Biochemist: This site on SecB, the protein-export chaperone from Yersiniaceae, mixes a strand's polar backbone with greasy side chains and acidic groups. How does a nanobody cover all that without leaving polar atoms unpartnered? Here are the sequences, numbered sequentially rather than by an antibody scheme.

Target: MEFDLIDIEVKSLHLTKETQAKDKKPQYQLNLQSTMDFNKHDSRSFRLNVSTVMTGNNGFDLQVEQIFYFIFKKDVTLEKAQEIILAASTESIIYPYVRTYIVNLLTMSGFPQVHIPLMLFNK

Starting nanobody: QVQLQESGGGLVQAGGSLRLSCAASGRTGSLKRIGWFRQAPGKEREFVTAINTDINFINYADSVKGRFTISRDNAKNTAYLQMNSLKPEDTAVYYCAGRTSSDGLSPKDMDYWGQGTQVTVSS

Structure prediction before any mutation:
């Protein structure tokens, strides 16, 4: 791999717990989005700004903003860096960390273990 | 075999909005990603946004962050690109693209392409 993940920062976190839980089967939606953030002043570094929203019909409402910091192993031009990142399928790199963070957060916050699928990535 | 058809392009003044549609037909259940690329005159086709159809994971290029939103309607097999706060730099032919199995967001990773729809943003 031509770059390394060097840090993950939780920029913001909002979790609302429903205190009047109804006797309903839990249903939730998970939405993730990622924005590529290339550094035009230092093309060896780049970031992924990852937004995660989970909403459920009974239990919680969660919003998390994370920043994933990456560095290329070698000097690269900005154009080459963009080409490499587009080819790399950054979803497969960040999803396990996002999933693990959310599962741990919800477990520690008193929610039943919510099933978030493990992703099997095609090579 | 999947066929993709874009619509909704046109001429708009800077600061305006447009919504593009991409209707998918054929073996649409095989698509793992649906996304948008654009090509300005004299430039290479560049990534704009894509959604992973197995999970709700969206990637955005930095240049469209906060201005463009991808969504989809599974019942209609249609993806949408809402483009707000349009700038002259957004002028391009916009292409819908789909892929079946491979990782990556490069143009050469895509298996299917639409014919393109012109978006022109005047100052």
């Amino acid at each position: 791999m031509e770059f390394d993940l060097i840090d993950i920062e939780v920029k913001s976190l909002h979790l609302t717990k429903e205190t009047q839980a109804k006797d309903k089967k839990p249903q939730y939606q998970l939405n993730l989005q990622s924005t590529m953030d290339f550094n035009k002043h230092d093309s060896r570094s780049f970031r992924l700004n990852v937004s995660t929203v989970m909403t459920g019909n009974n239990g919680f409402d969660l919003q998390v903003e994370q920043i994933f910091y990456f560095i290329f192993k070698k000097d690269v031009t900005l154009e080459k860096a963009q080409e490499i990142i587009l080819a790399a399928s950054t979803e497969s790199i960040i999803y396990p960390y996002v999933r693990t963070y959310i599962v741990n957060l919800l477990t520690m916050s008193g929610f039943p273990q919510v099933h978030i699928p493990l992703m099997l990535f095609n090579k | 075999q999947v066929q993709l058809q874009e619509s909704g392009g046109g001429l708009v003044q800077a600061g305006g909005s447009l919504r593009l549609s991409c209707a998918a037909s054929g073996r649409t259940g095989s698509l793992k990603r649906i996304g948008w690329f654009r090509q300005a005159p004299g430039k290479e086709r560049e990534f704009v946004t894509a959604i992973n159809t197995d999970i709700n994971f969206i990637n955005y290029a930095d240049s469209v962050k906060g201005r463009f939103t991808i969504s989809r309607d599974n019942a209609k097999n249609t993806a949408y690109l809402q483009m707000n706060s349009l700038k002259p730099e957004d002028t391009a032919v916009y292409y819908c693209a789909g892929r079946t199995s491979s990782d990556g967001l490069s143009p050469k990773d895509m298996d299917y392409w639409g014919q393109g729809t012109q978006v022109t943003v005047s100052s």

Structural biologist: The structures, and every verdict on stronger, weaker or unchanged binding, come from computation rather than measurement. Initially, the nanobody's CDR2 and adjoining framework pair backbones with SecB's strand from Leu32 to Met36. Its Arg33 forms a salt bridge with SecB Glu91, while CDR3 lies by SecB Leu86. Each mutant is compared with the baseline, the best design so far.

Biochemist: What do I55T in CDR2 and S106G in CDR3 do?

Structural biologist: The mutant ranks higher and becomes the baseline. Ile55 rests against SecB Tyr95 and Met119, whereas threonine meets SecB Leu120 and hydrogen-bonds to Glu91, plausibly suiting this partly polar spot. Gly106 gives up serine's bond to SecB Ala87's backbone, and the nanobody's Asn56 loses its strand bonds. Neither mutation can claim sole credit.

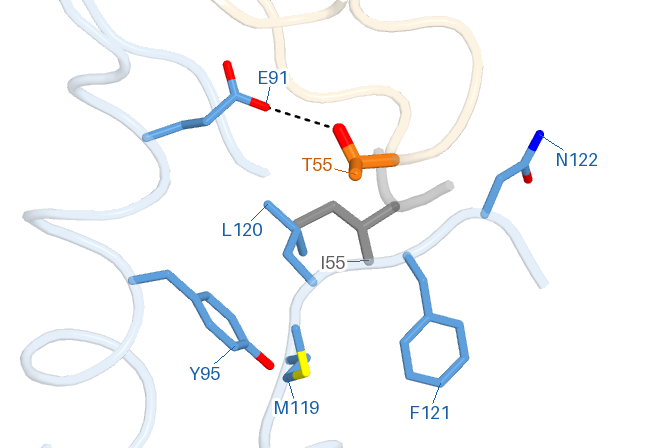
I55T, with the old side chain gray, the new one orange and SecB residues, including Glu91 and Leu120, blue. The close-ups each come from a single predicted structure, whose polar contacts are dashed; a bond that most other predictions lack is treated as absent in the text.

Biochemist: And F57R, in CDR2?

Structural biologist: It is predicted to impair binding severely. Phenylalanine lies against SecB Leu32, Ser34, Glu91 and Ile94; arginine keeps no stable contact, and the nanobody docks differently. This patch probably suits a ring better than a flexible cation.

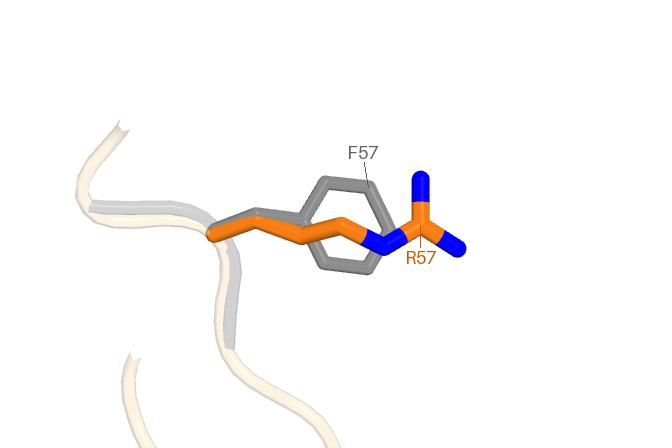
F57R, with the old binder laid onto the new pose and no SecB residue near enough to draw.

Biochemist: How about N59K with G104F?

Structural biologist: That ranks far lower, with no reliable docking. In the baseline, Asn59 hydrogen-bonds to SecB Ser34 and touches Met36, while Gly104 skims SecB Leu86 and Ala87. Either larger replacement might crowd the interface.

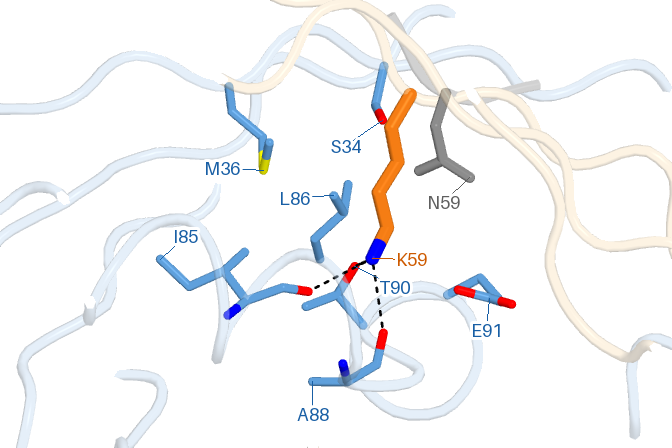
N59K beside SecB Ser34, Met36 and Glu91.

Biochemist: What about F57Y?

Structural biologist: It is predicted to be harmless, but the baseline stays. Tyrosine preserves the ring's packing and adds hydrogen bonds to SecB Ser34 and Thr90. The nanobody's Arg33 loses its salt bridge, perhaps cancelling the gain.

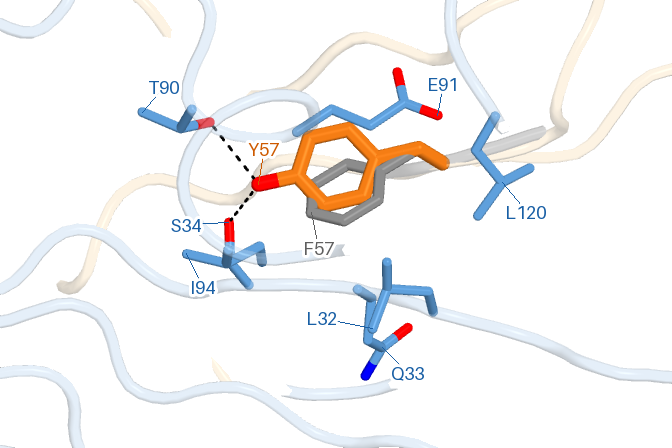
F57Y among SecB Leu32, Ser34, Thr90 and Ile94.

Biochemist: Next, D54T in CDR2 with D109E in CDR3?

Structural biologist: Affinity is expected to stay about the same. Asp54 only brushes SecB Lys123, and threonine finds no lasting partner. The longer Glu109 reaches SecB Ala87 more fully, but the nanobody's Thr55 loses its bond to SecB Glu91.

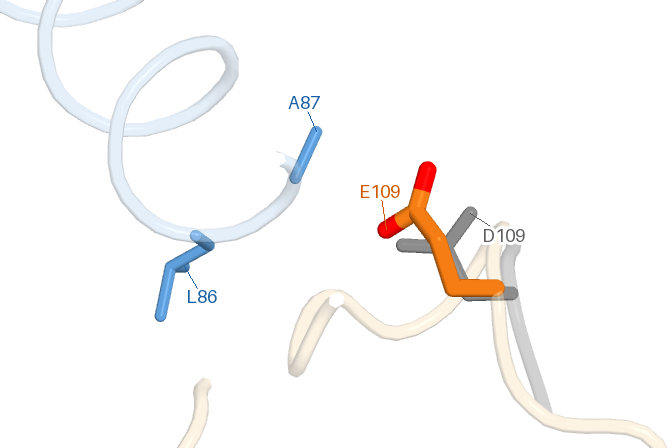
D109E near SecB Leu86 and Ala87.

Biochemist: Where does L105R, in CDR3, land?

Structural biologist: It is far inferior by the score. Leucine nestles against SecB Leu86 and bonds to it backbone to backbone. Arginine merely grazes it, and the nanobody's Asn59 and Asp62 lose contacts with SecB Met36. A long, charged side chain may unsettle this largely nonpolar corner.

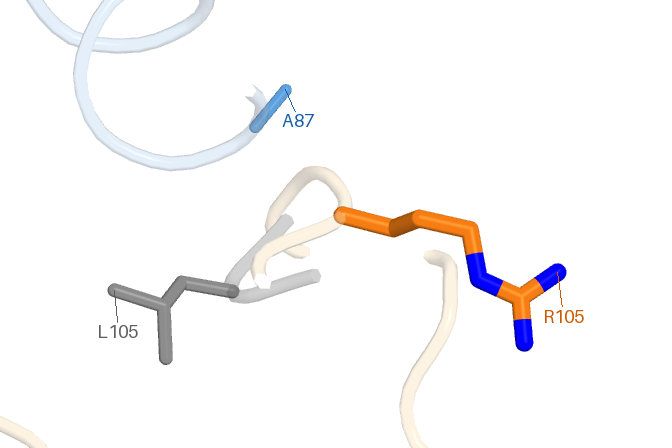
L105R near SecB Ala87, with the old binder laid onto the new pose.

Biochemist: And I58N together with G106F?

Structural biologist: They are predicted to be very harmful, leaving no trustworthy pose. Ile58 pairs its backbone with SecB Leu32 and Ser34, and Gly106 sits just beside SecB Leu86. Asparagine could weaken the strand, or phenylalanine could crowd the loop.

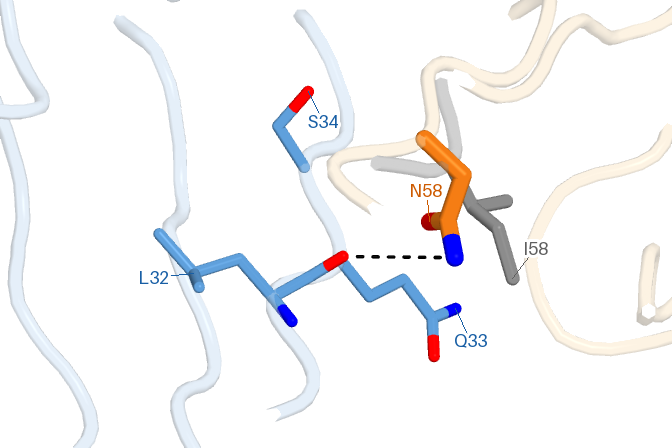
I58N alongside SecB Leu32, Gln33 and Ser34.

Biochemist: What happens with D54T plus N56L?

Structural biologist: The pair is expected to reduce affinity. Thr54 again has no partner, and Leu56, like asparagine, hardly reaches SecB Leu32. The nanobody's Tyr60 slips off SecB Gln33. Since D54T was tolerated alongside D109E, I suspect the leucine, which may gain little burial here.

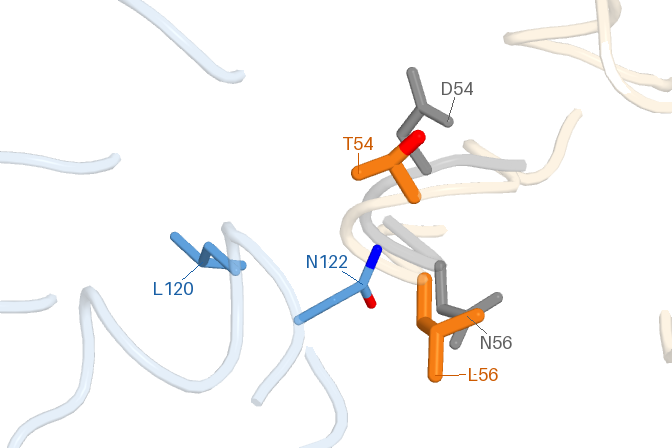
D54T and N56L, with SecB Leu120 and Asn122.

Biochemist: How does L105Y compare?

Structural biologist: It ranks about level. Tyrosine loses leucine's packing but keeps the backbone bond to SecB Leu86, and the neighboring Gly106 adds another. Main-chain contact may matter more here than a particular side chain.

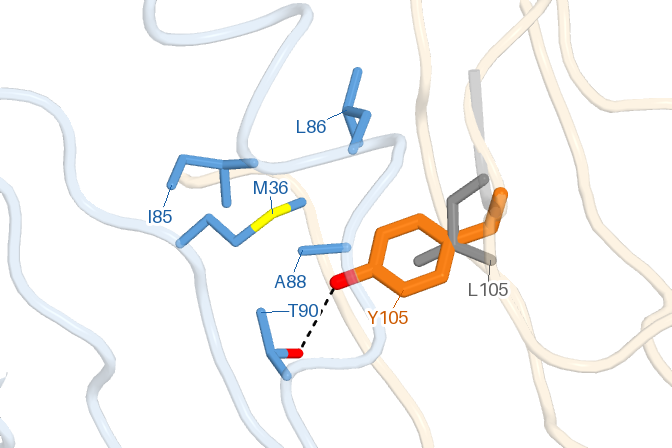
L105Y near SecB Met36, Leu86 and Thr90.

Biochemist: And D54K with G106A?

Structural biologist: This mutant is inferior by the score. Lys54 loses aspartate's faint contact with SecB Lys123, and Ala106 skims SecB Leu86 much as glycine does. The contacts offer no clear explanation.

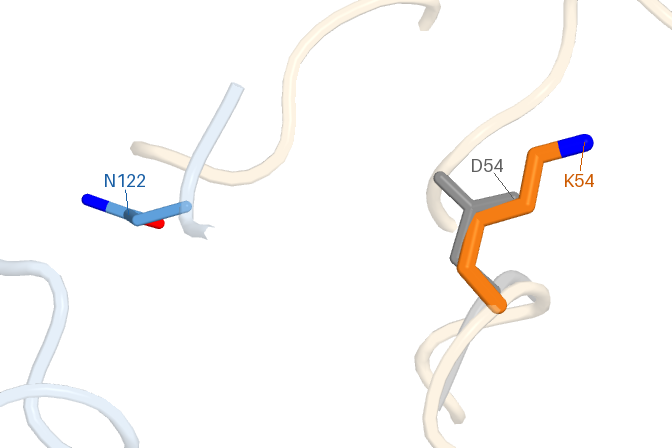
D54K near SecB Asn122.

Biochemist: What of T55I combined with L105S?

Structural biologist: It ranks lower. Ile55 trades threonine's contacts with SecB Glu91 and Leu120 for Met119, and Ser105 keeps the backbone bond but not the packing. The nanobody's Asn56 regains its strand bonds, while its Tyr60 and Asp62 lose theirs to SecB Met36. Either mutation could be responsible.

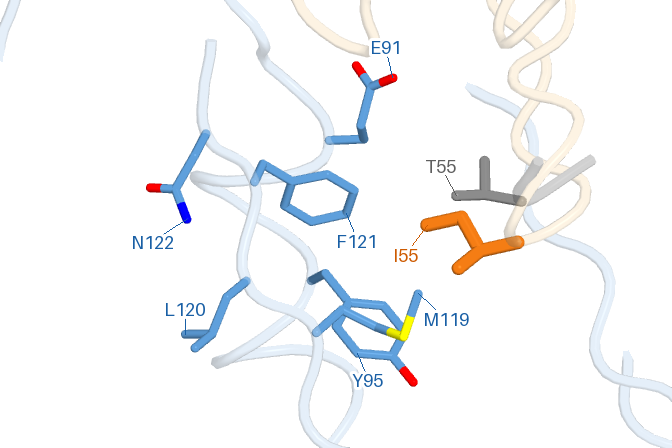
T55I among SecB Glu91, Met119 and Leu120.

Biochemist: How do D103Y and G104N fare in CDR3?

Structural biologist: They are predicted to impair binding greatly, and the docking becomes uncertain. Neither original residue grips SecB, so loop shape may be the issue. Both mutants that replace Gly104 rank far lower, though each carries a second mutation.

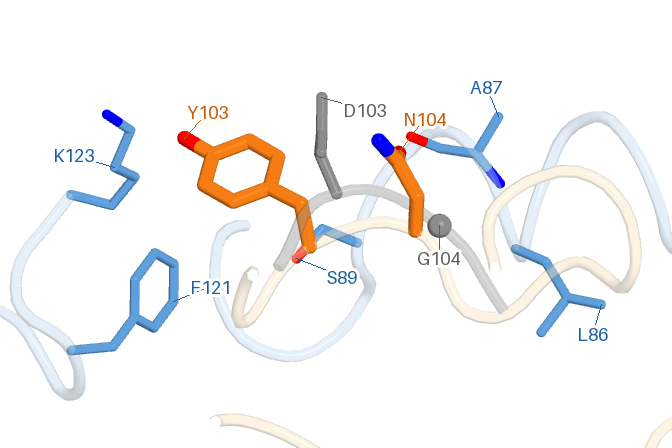
D103Y and G104N near SecB Leu86, Ala87 and Ser89.

Biochemist: And L105Q?

Structural biologist: It is predicted to be helpful and becomes the baseline. Glutamine retains both the packing and the backbone bond at SecB Leu86. The nanobody's Lys108 and Asp109 now meet SecB Glu83 and Ala87, respectively, although its Thr55 loses the bond to SecB Glu91. A neutral, flexible side chain may let CDR3 settle more closely.

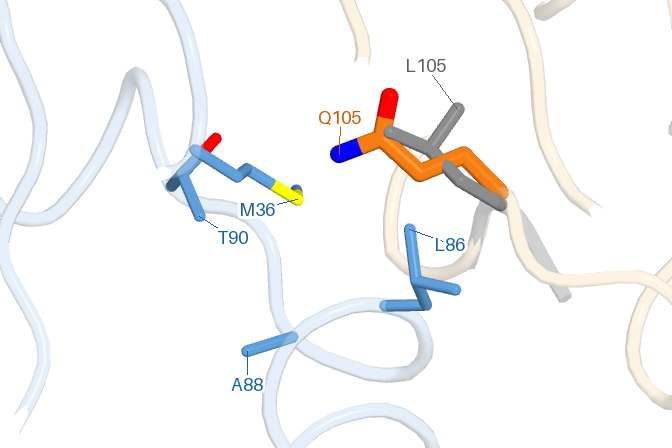
L105Q beside SecB Met36, Leu86 and Thr90.

Biochemist: What does D103V do?

Structural biologist: Predicted binding is essentially unchanged, so it isn't kept. Aspartate brushes SecB Ala87 to Ser89, while valine rests on Ser89. The charge seems dispensable.

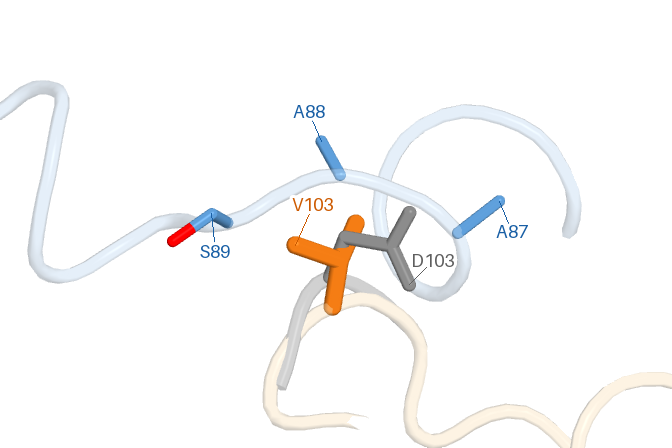
D103V beside SecB Ala87, Ala88 and Ser89.

Biochemist: Then I58E with G106V?

Structural biologist: Expect much reduced affinity, as no dependable pose emerges. Both original residues make backbone bonds, Ile58 to SecB's strand and Gly106 to SecB Leu86. Glutamate might disturb the first contact, or branched valine the second.

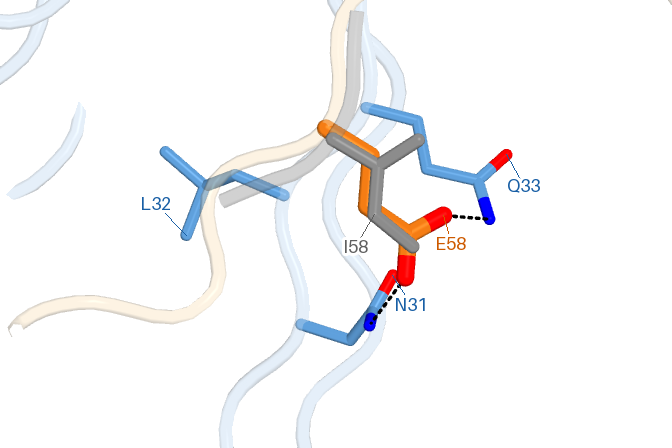
I58E alongside SecB Asn31, Leu32 and Gln33.

Biochemist: And T55E?

Structural biologist: It is predicted to be highly harmful, again without a credible pose. Threonine leans on SecB Leu120. Glutamate would put a charge against that greasy surface and near SecB Glu91, where repulsion is likely.

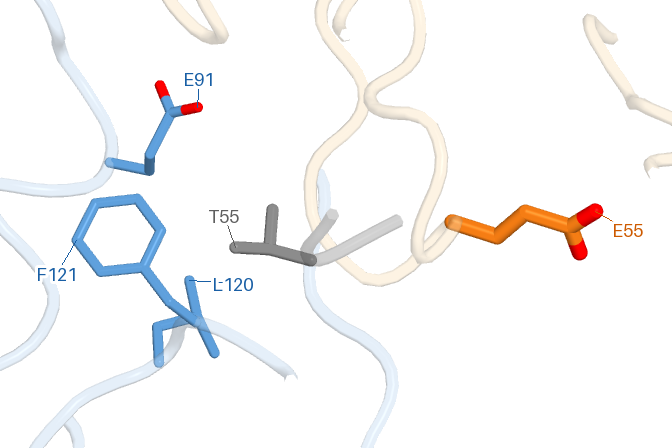
T55E laid onto the earlier design's pose, near SecB Glu91, Leu120 and Phe121.

Biochemist: What about F57W with I58G?

Structural biologist: The mutant is superior by the score and becomes the baseline. Tryptophan keeps phenylalanine's contacts, extends to SecB Tyr95, Leu120 and Phe121, and hydrogen-bonds to Ser34. Gly58 loses the packing on SecB Gln33 yet preserves the backbone pairing. The nanobody's Asn52 loses its bond to SecB Glu91. The broader ring is a plausible cause of the gain, but it isn't isolated.

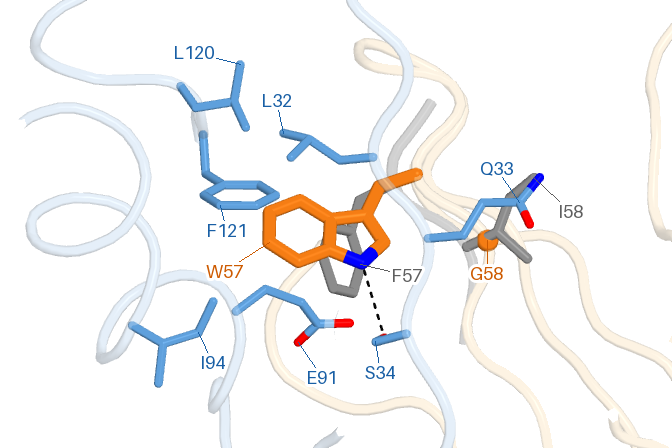
F57W and I58G against SecB Leu32, Ser34, Ile94 and Phe121.

Biochemist: And D103S with K108H?

Structural biologist: They rank about the same and aren't adopted. Ser103 stays as peripheral as aspartate. His108 gives up lysine's salt bridge to SecB Glu83, suggesting that this bridge contributes little.

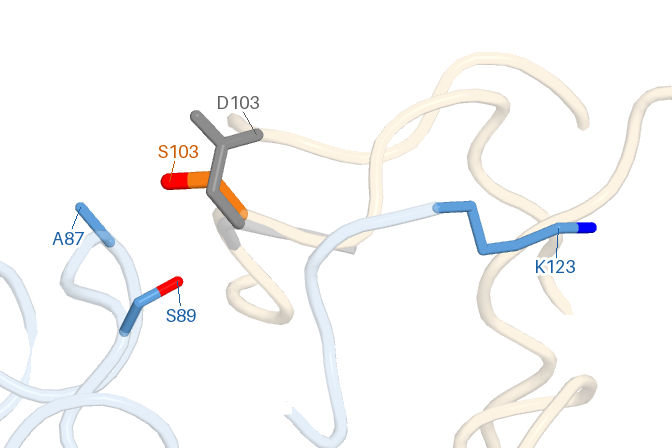
D103S near SecB Ala87, Ser89 and Lys123.

Biochemist: Which design is best overall?

Structural biologist: The one carrying I55T, F57W, I58G, L105Q and S106G. It ranks far higher than the start, with a confidently predicted interface in which its Gln105 also hydrogen-bonds to SecB Glu91.

Final nanobody: QVQLQESGGGLVQAGGSLRLSCAASGRTGSLKRIGWFRQAPGKEREFVTAINTDTNWGNYADSVKGRFTISRDNAKNTAYLQMNSLKPEDTAVYYCAGRTSSDGQGPKDMDYWGQGTQVTVSS

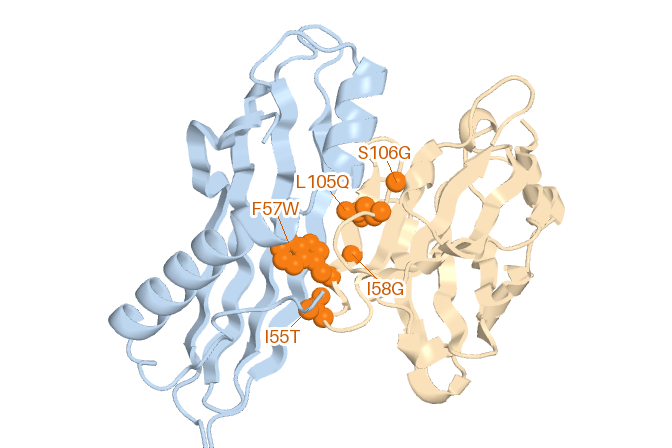
The whole final complex, with SecB pale blue, the nanobody pale orange and side chains that differ from the start as orange spheres.

Biochemist: So what does SecB want from a binder?

Structural biologist: The predictions favor backbone pairing with its strand through nanobody positions 58, 60 and 62, and an aromatic ring at 57 covering SecB Leu32 and Ile94, best as tryptophan alongside Gly58. They favor small, neutral threonine at 55, and glutamine at 105 with its backbone bonded to SecB Leu86. The best design also retains Arg33 opposite SecB Glu91 and Asn59 against SecB Ser34.

Nanobody positions 103, 108 and 109 tolerate some variation. The predictions disfavor arginine at 57 or 105 and glutamate at 55. They also lean toward keeping glycine at 104 and 106, although that evidence comes only from double mutants.